Designing a minibinder against the ribosomal processing cysteine protease Prp

The target is the bacterial ribosomal processing cysteine protease Prp.

Target sequence: MIDIQFQSEGSNIMSVTITGHADAGPYGYDIVCSAVSALSIGTVNSLSEIAEIHLDVNSAEESGGYLKFTIPTDITQKQMETSQILLKSLQLSLNSIEEEYSEYVNINSL

Starting binder sequence: MTKEKFEKLFEETLDEAEKEGIKIPKVIMHNRILLYQVLVFHLKRHGKLDPDDTVSDEEKDELSAEIYEEYKRRFLN

The predicted pose of the binder on its target:
């Protein structure tokens, strides 16, 4: 089970937490994990390079993987607006994957 | 590292997906460059490619086109 959590303050997404290469079948689950991971890492890179923010990123590869990244609060309005576009793009892509693979992917928004 | 190794590994990945009845997510399949990147990431994560394994830009274009057509043949027709 891949668990994805978007945490918001008002209308702004402020952090994303992704866990799990959970007990999947031999191969099909792993390709879905690879898709989620590639999109998420790509978004982290875009936040750094395009929104020009210094992300707080925590990752661990043990026991099915863990990735959390948090948008700093001491950024400009333009940086926040750019970050939200990138994060909403990630959210749309991950929602599409969840719709296809609801047995393997769970997305929560808090 | 040769283009032929990438081709073989990509085909093995599609073979396993077929056996499991799992399709690559549609959001990935609509972009052949993204499909290539996800498959390379997948193979590197499983240790089938080394982190530094690369092919030329021309070979990337060829591999991307080939794997996209092969996927369509197996899963979308």
């Amino acid at each position: 089970m891949i668990d994805i959590q978007f945490q918001s303050e008002g209308s702004n997404i402020m952090s994303v937490t992704i866990t799990g290469h959970a007990d999947a079948g031999p191969y099909g689950y792993d390709i879905v994990c690879s898709a989620v991971s590639a999109l998420s890492i790509g978004t982290v890179n875009s936040l750094s390079e395009i929104a020009e923010i210094h992300l707080d990123v925590n990752s661990a590869e043990e026991s099915g993987g863990y990735l959390k990244f948090t948008i700093p609060t001491d950024i400009t309005q333009k940086q926040m607006e750019t970050s939200q576009i990138l994060l909403k793009s990630l959210q749309l892509s991950l929602n599409s994957i969840e719709e296809e693979y609801s047995e393997y992917v769970n997305i929560n928004s808090l | 590292m040769t283009k032929e190794k990438f081709e073989k590994l990509f085909e093995e990945t599609l073979d396993e997906a077929e056996k499991e009845g799992i399709k690559i997510p549609k959001v990935i399949m609509h972009n052949r460059i993204l499909l290539y990147q996800v498959l390379v990431f997948h193979l590197k994560r499983h240790g089938k490619l080394d982190p530094d394994d690369t092919v030329s830009d021309e070979e990337k274009d060829e591999l991307s086109a080939e794997i996209y057509e092969e996927y369509k043949r197996r899963f979308l027709n």

Every complex described here is modeled and every binding outcome is predicted from those models, so neither is a measurement.

Trial 1. The starting design is the first baseline, and the edit is K23M, in the binder loop between helices 1 and 2. K23 makes a backbone hydrogen bond to target Y101. Computed binding stays about the same, and the baseline is kept. Methionine makes the same bond, which plausibly explains the tie, since a backbone contact can survive a change of side chain.

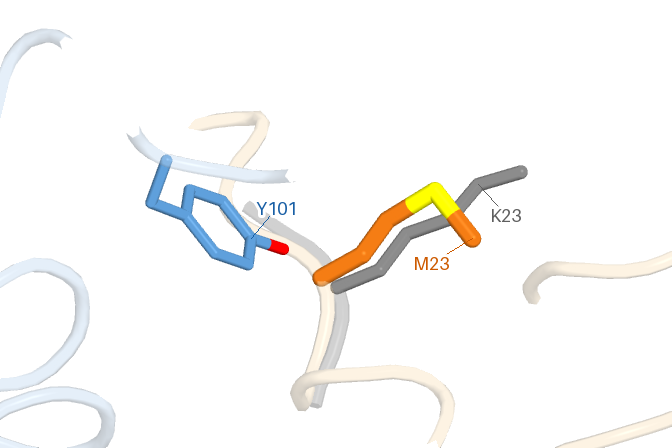
K23M is shown beside target Y101, with the old side chain in gray, the new one in orange and the target in blue. Each close-up shows one of several predicted models, with close polar atoms joined by dashes; the text follows the consensus of the predictions, so the two can differ.

Trial 2. The edits are E16M+F41Y. Binder E16, in helix 1, rests against target Y27, while F41, in helix 3, covers target S34, S37 and I41. The pair scores level with the baseline and is not adopted. M16 still meets Y27, and Y41 keeps the old ring's partners while adding target A38. Both replacements seem to do much the same job as the residues they replace.

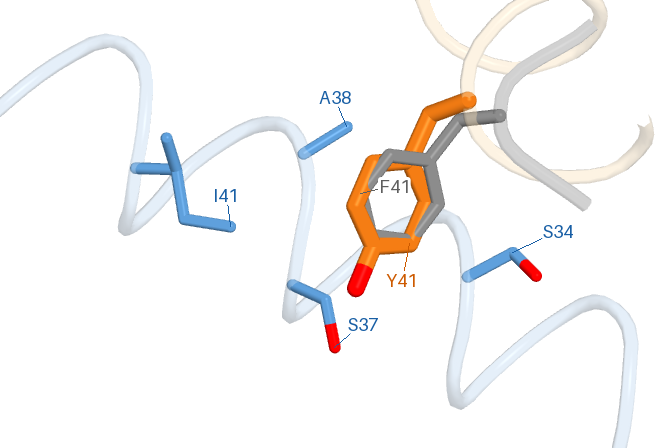
F41Y is shown with target S34, S37, A38 and I41.

Trial 3. I22L+R45P changes the loop and helix 3. Binder I22 touches target G28 and Y101. Binder R45 forms a salt bridge with target D30 and hydrogen bonds to the D30 backbone and to target S34. Computed binding goes down, and the baseline stands. The model cannot place this binder reliably, so there are no new contacts to read. Proline removes the positive charge and tends to disrupt helices, making it a natural suspect, but its effect cannot be separated from that of I22L.

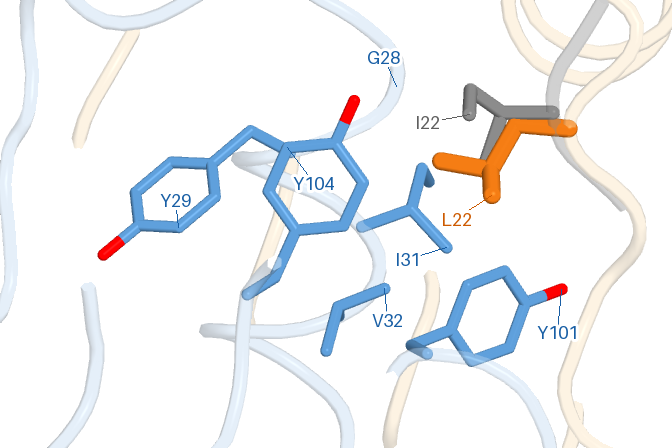
I22L is shown among target G28, Y29, I31, V32, Y101 and Y104.

Trial 4. E16R+V27A+H46K places an edit in each of helices 1, 2 and 3. Binder E16 lies against target Y27, V27 against target S93 and I97, and H46 against target D30. The combination is superior by the score and becomes the baseline. R16 stays on Y27, the smaller A27 touches only S93, and K46 forms a salt bridge with D30. Nearby, binder R45 gains a hydrogen bond to the backbone of target D23, while both it and H42 lose theirs to target S34. Another positive charge beside the acidic D30 is an appealing explanation, although none of these edits is tested alone.

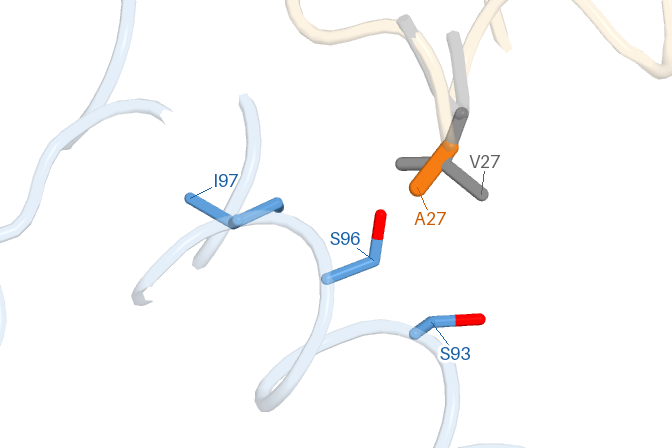
V27A is shown with target S93, S96 and I97.

Trial 5. In R16F+F41V, the binder gives up an arginine lying on target Y27 and a phenylalanine spanning target S37, A38 and I41. The variant scores below the baseline and is dropped. F16 still touches Y27, but V41 reaches only target S34 and A38, and binder T13 loses a backbone hydrogen bond to Y27. The cost could come from valine's shorter reach, from the rearrangement around Y27, or from both.

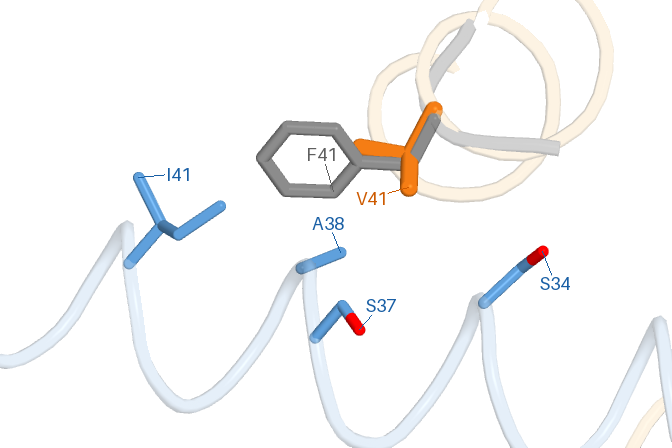
F41V is shown with target S34, S37, A38 and I41.

Trial 6. Next comes A17L+P25I. Binder A17, in helix 1, only grazes target Y27, whereas the loop residue P25 nestles against target A35, I97 and Y101. The result is inferior by the score, so neither edit is kept. L17 reaches target Y27 and I31, but both I25 and binder I28 are now out of contact with A35. Proline restricts the backbone, so its removal may unsettle the approach to helix 2, though the paired edits leave the cause open.

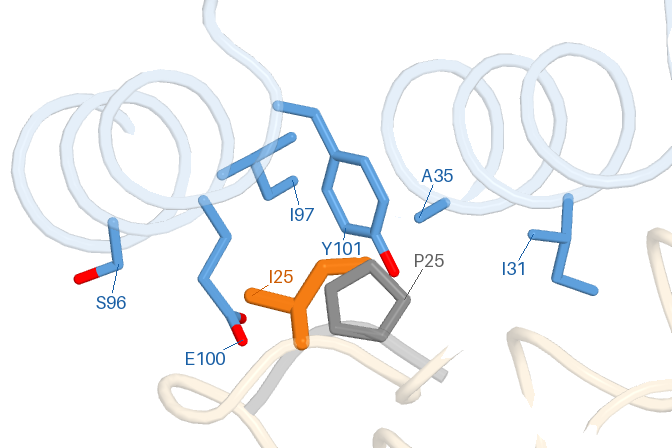
P25I is shown with target residues including A35, I97 and Y101.

Trial 7. I28L alters a binder residue in helix 2 that sits against target A35 and L39. Computed binding goes down, and isoleucine stays. No dependable bound arrangement emerges for the variant. Leucine has the same size as isoleucine but branches farther from the backbone, which suggests that this hydrophobic patch is sensitive to shape.

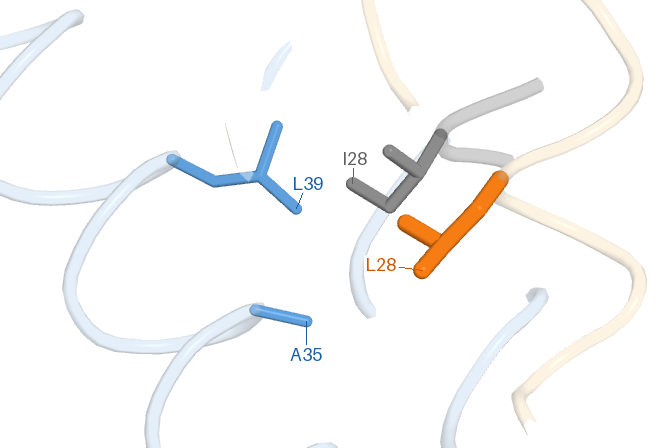
I28L is shown beside target A35 and L39.

Trial 8. R16W replaces the helix 1 arginine that leans on target Y27. This design scores below the baseline, which is retained. Tryptophan also contacts Y27, but binder T13 loses its backbone hydrogen bond to that tyrosine and binder H42 no longer touches it. The bulky, rigid ring probably keeps its own contact at the expense of its neighbors.

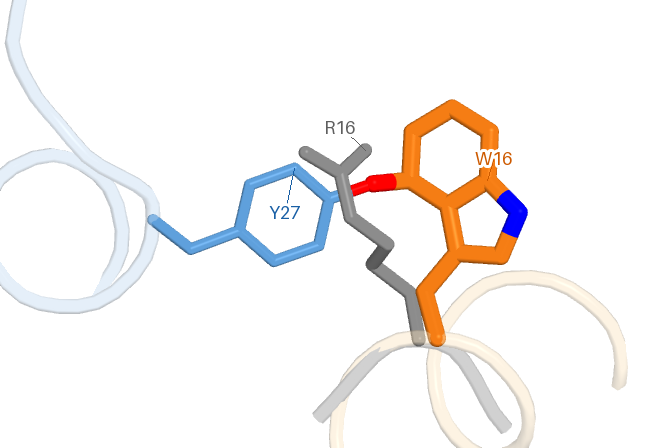
R16W is shown beside target Y27.

Trial 9. K23S returns to the binder loop position whose backbone bonds to target Y101. Computed binding goes down sharply, and the edit is discarded. The model finds no trustworthy placement, so contacts cannot explain the loss. Since methionine is tolerated in trial 1, charge alone is an unlikely cause; a longer side chain may help the loop hold its shape.

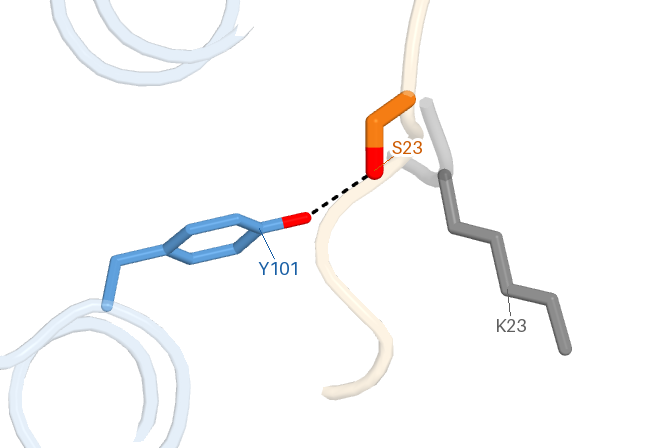
K23S is shown beside target Y101.

Trial 10. The edit is H42F, in binder helix 3, where histidine touches target Y27 and I31. Computed binding goes up, and F42 joins the baseline. Phenylalanine keeps both partners, adds contact with target D30 and makes a backbone hydrogen bond to target S34. A slightly larger, nonpolar ring likely suits the surface formed by tyrosine and isoleucine better than polar histidine does.

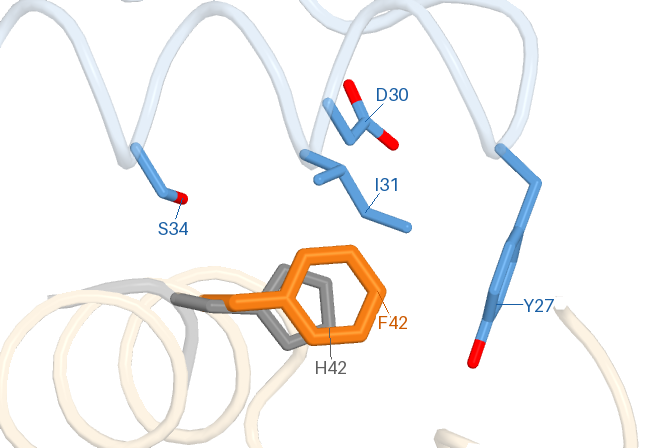
H42F is shown with target Y27, D30, I31 and S34.

Trial 11. K23F+F41L+F42I adds a ring to the binder loop and removes two from helix 3. K23 has its backbone bond to target Y101, F41 touches target S34, A38 and I41 in this baseline, and F42 lies on target Y27, D30 and I31. By the score the variant is inferior, and it is set aside. The backbone bonds at binder positions 23 and 42 survive. L41 trades target I41 for S37, while I42 keeps I31 but loses Y27 and D30. Reduced coverage by helix 3 is a plausible cause, though no single edit can be blamed.

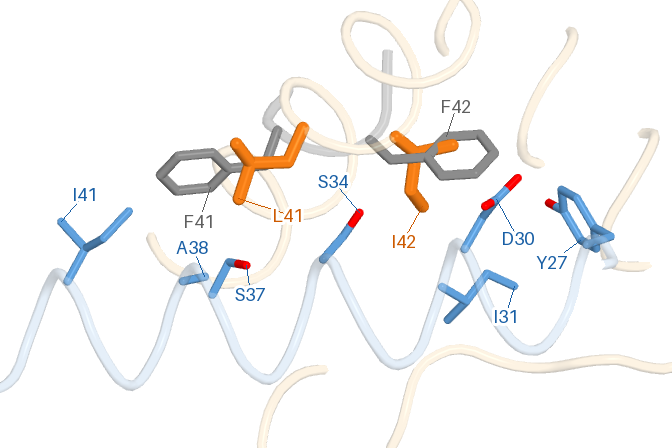
F42I and F41L are shown with target Y27, D30, I31, S34, S37, A38 and I41.

Trial 12. The edits are K26A+F41D. Binder K26, in helix 2, rests on target E100 and makes a backbone hydrogen bond to it, while F41 covers target S34, A38 and I41. Computed binding is essentially unchanged, and the baseline remains. A26 keeps only the backbone bond, and D41 draws back to S34, with which it forms a hydrogen bond. Binder R45 also bonds to S34, and binder K46 reaches target Y27. These new interactions may offset the lost packing.

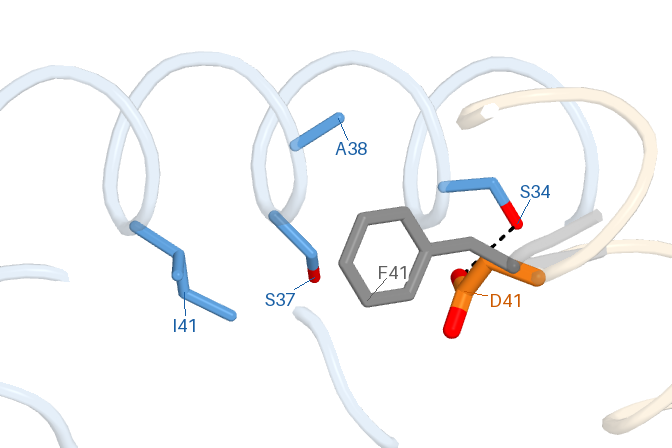
F41D is shown with target S34, S37, A38 and I41.

Trial 13. R16Y+I22L changes two binder residues that contact target Y27, with I22 also touching target G28. The pair scores below the baseline and is not carried forward. Both new residues meet Y27, but L22 loses G28, and contacts gained elsewhere with target I31 and I97 evidently do not compensate. Either edit could be responsible, as a ring at position 16 and leucine at position 22 have each appeared in earlier designs that score lower.

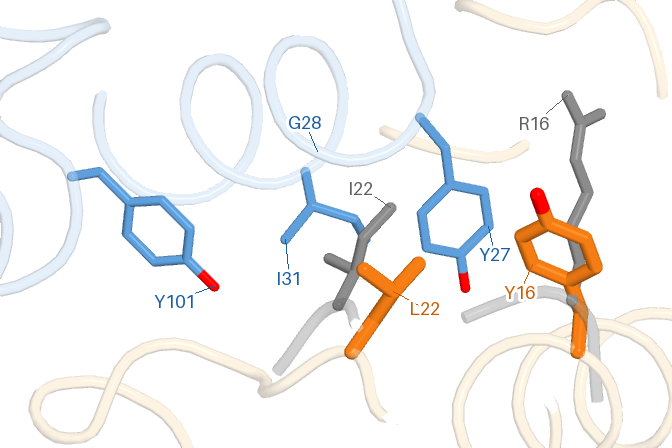
I22L and R16Y are shown with target Y27, G28, I31 and Y101.

Trial 14. T13V swaps a hydroxyl for a methyl group in binder helix 1, where threonine now makes only glancing contact with target Y27. The design scores above the baseline and replaces it. Valine is just as marginal a partner for Y27, although binder K46 now touches that ring. The direct contacts do not explain the gain, which may reflect a subtle change in how the binder's helices sit together.

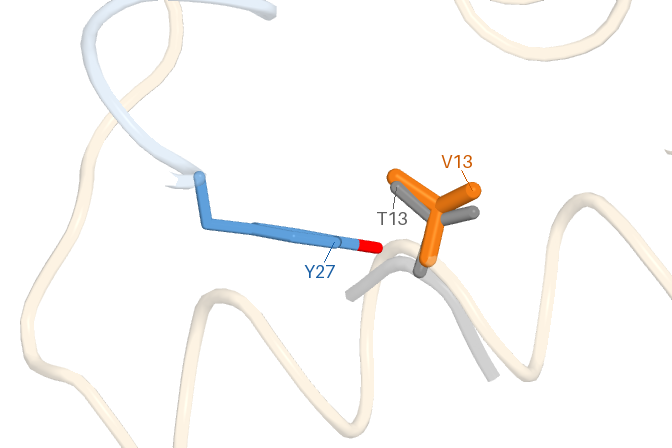
T13V is shown near target Y27.

Trial 15. A17M+L34M introduces methionines into helices 1 and 3. Binder A17 scarcely reaches target Y27, and binder L34 lies against target A38 and L39. Computed binding goes up, so both edits enter the baseline. M17 extends onto target Y27 and I31, while M34 keeps the partners that leucine had. Filling the space beside Y27 may help, but neither edit is isolated. Leucine at position 17 reaches the same residues in the lower-scoring design of trial 6, so those contacts alone guarantee nothing.

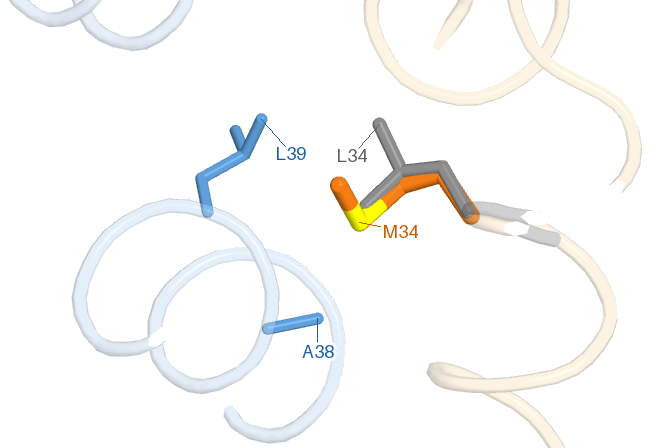
L34M is shown beside target A38 and L39.

Trial 16. F41E puts an acid in place of the helix 3 ring that covers target S37, A38 and I41. The variant is inferior by the score, and F41 is retained. Glutamate touches only target S34, so the likely cost is lost packing on the nonpolar A38 and I41. Aspartate also gives up that packing in trial 12, but there it comes with new hydrogen bonds to S34 and a second edit, which may account for the difference.

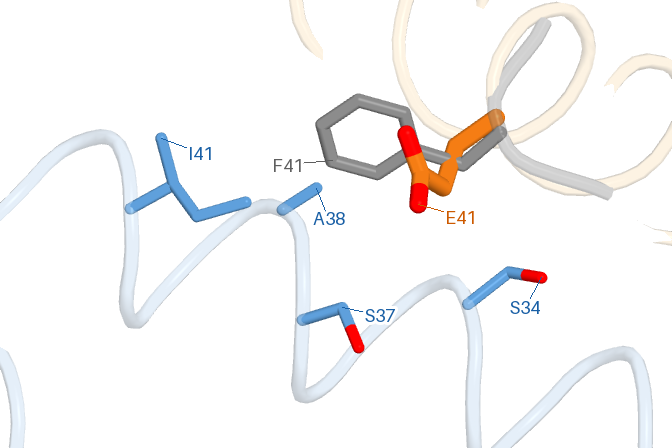
F41E is shown with target S34, S37, A38 and I41.

Trial 17. F42E makes the same exchange at the neighboring binder position, whose ring contacts target Y27, D30 and I31. Computed binding goes down, leaving the baseline as it is. Glutamate preserves the contact with I31 and the backbone bond to target S34, but it loses Y27 and brings a negative charge close to D30. Binder K46 also stops packing against D30. Charge repulsion and the missing ring probably both contribute.

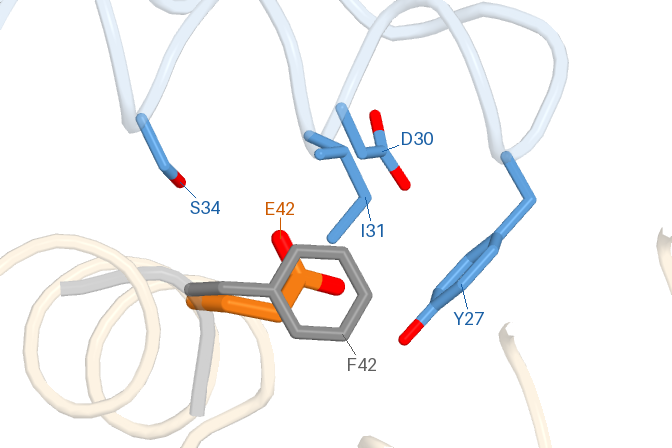
F42E is shown with target Y27, D30, I31 and S34.

The best design overall is the baseline reached in trial 15. It carries T13V+E16R+A17M+V27A+L34M+H42F+H46K, its computed binding is far above that of the starting design, and its interface is predicted with confidence.

Final binder sequence: MTKEKFEKLFEEVLDRMEKEGIKIPKAIMHNRIMLYQVLVFFLKRKGKLDPDDTVSDEEKDELSAEIYEEYKRRFLN

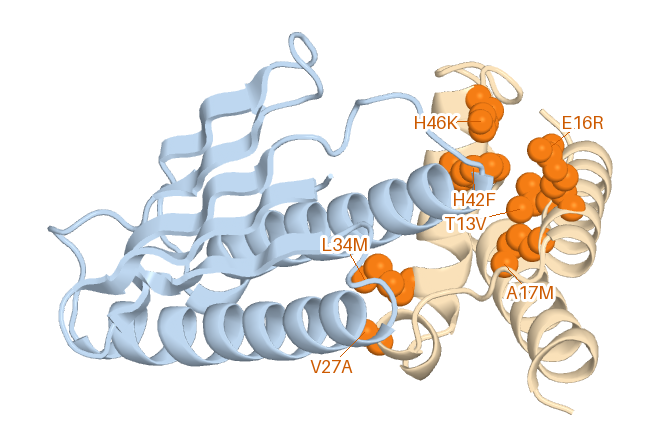
The whole final complex is shown with the target in pale blue, the binder in pale orange and the side chains that differ from the start as orange spheres.

Around target Y27 and I31, the predictions favor nonpolar cover from the binder: phenylalanine at position 42, isoleucine at 22 and methionine at 17, with valine at 13 on the margin. Arginine at 16 fares better than tryptophan, and designs with other rings there also score lower. Beside target D30 the predictions favor positive charge, supplied by binder R45 and K46, and disfavor an acid at 42. Of the retained edits, only H42F and T13V show their benefit in isolation.

Along the target helix from S34 to I41, the favored design offers hydrophobic side chains through binder I28, M34, V38 and F41. Shape appears to matter, since even leucine at 28 lowers computed binding. A ring is the best-supported choice at 41, where the only design to hold level without one gains hydrogen bonds to target S34.

Near target E100 and Y101, binder positions 23 and 26 supply backbone hydrogen bonds, with P25 packing between them. The predictions favor preserving this stretch, keeping its proline and avoiding serine at 23, while keeping proline out of position 45 in helix 3.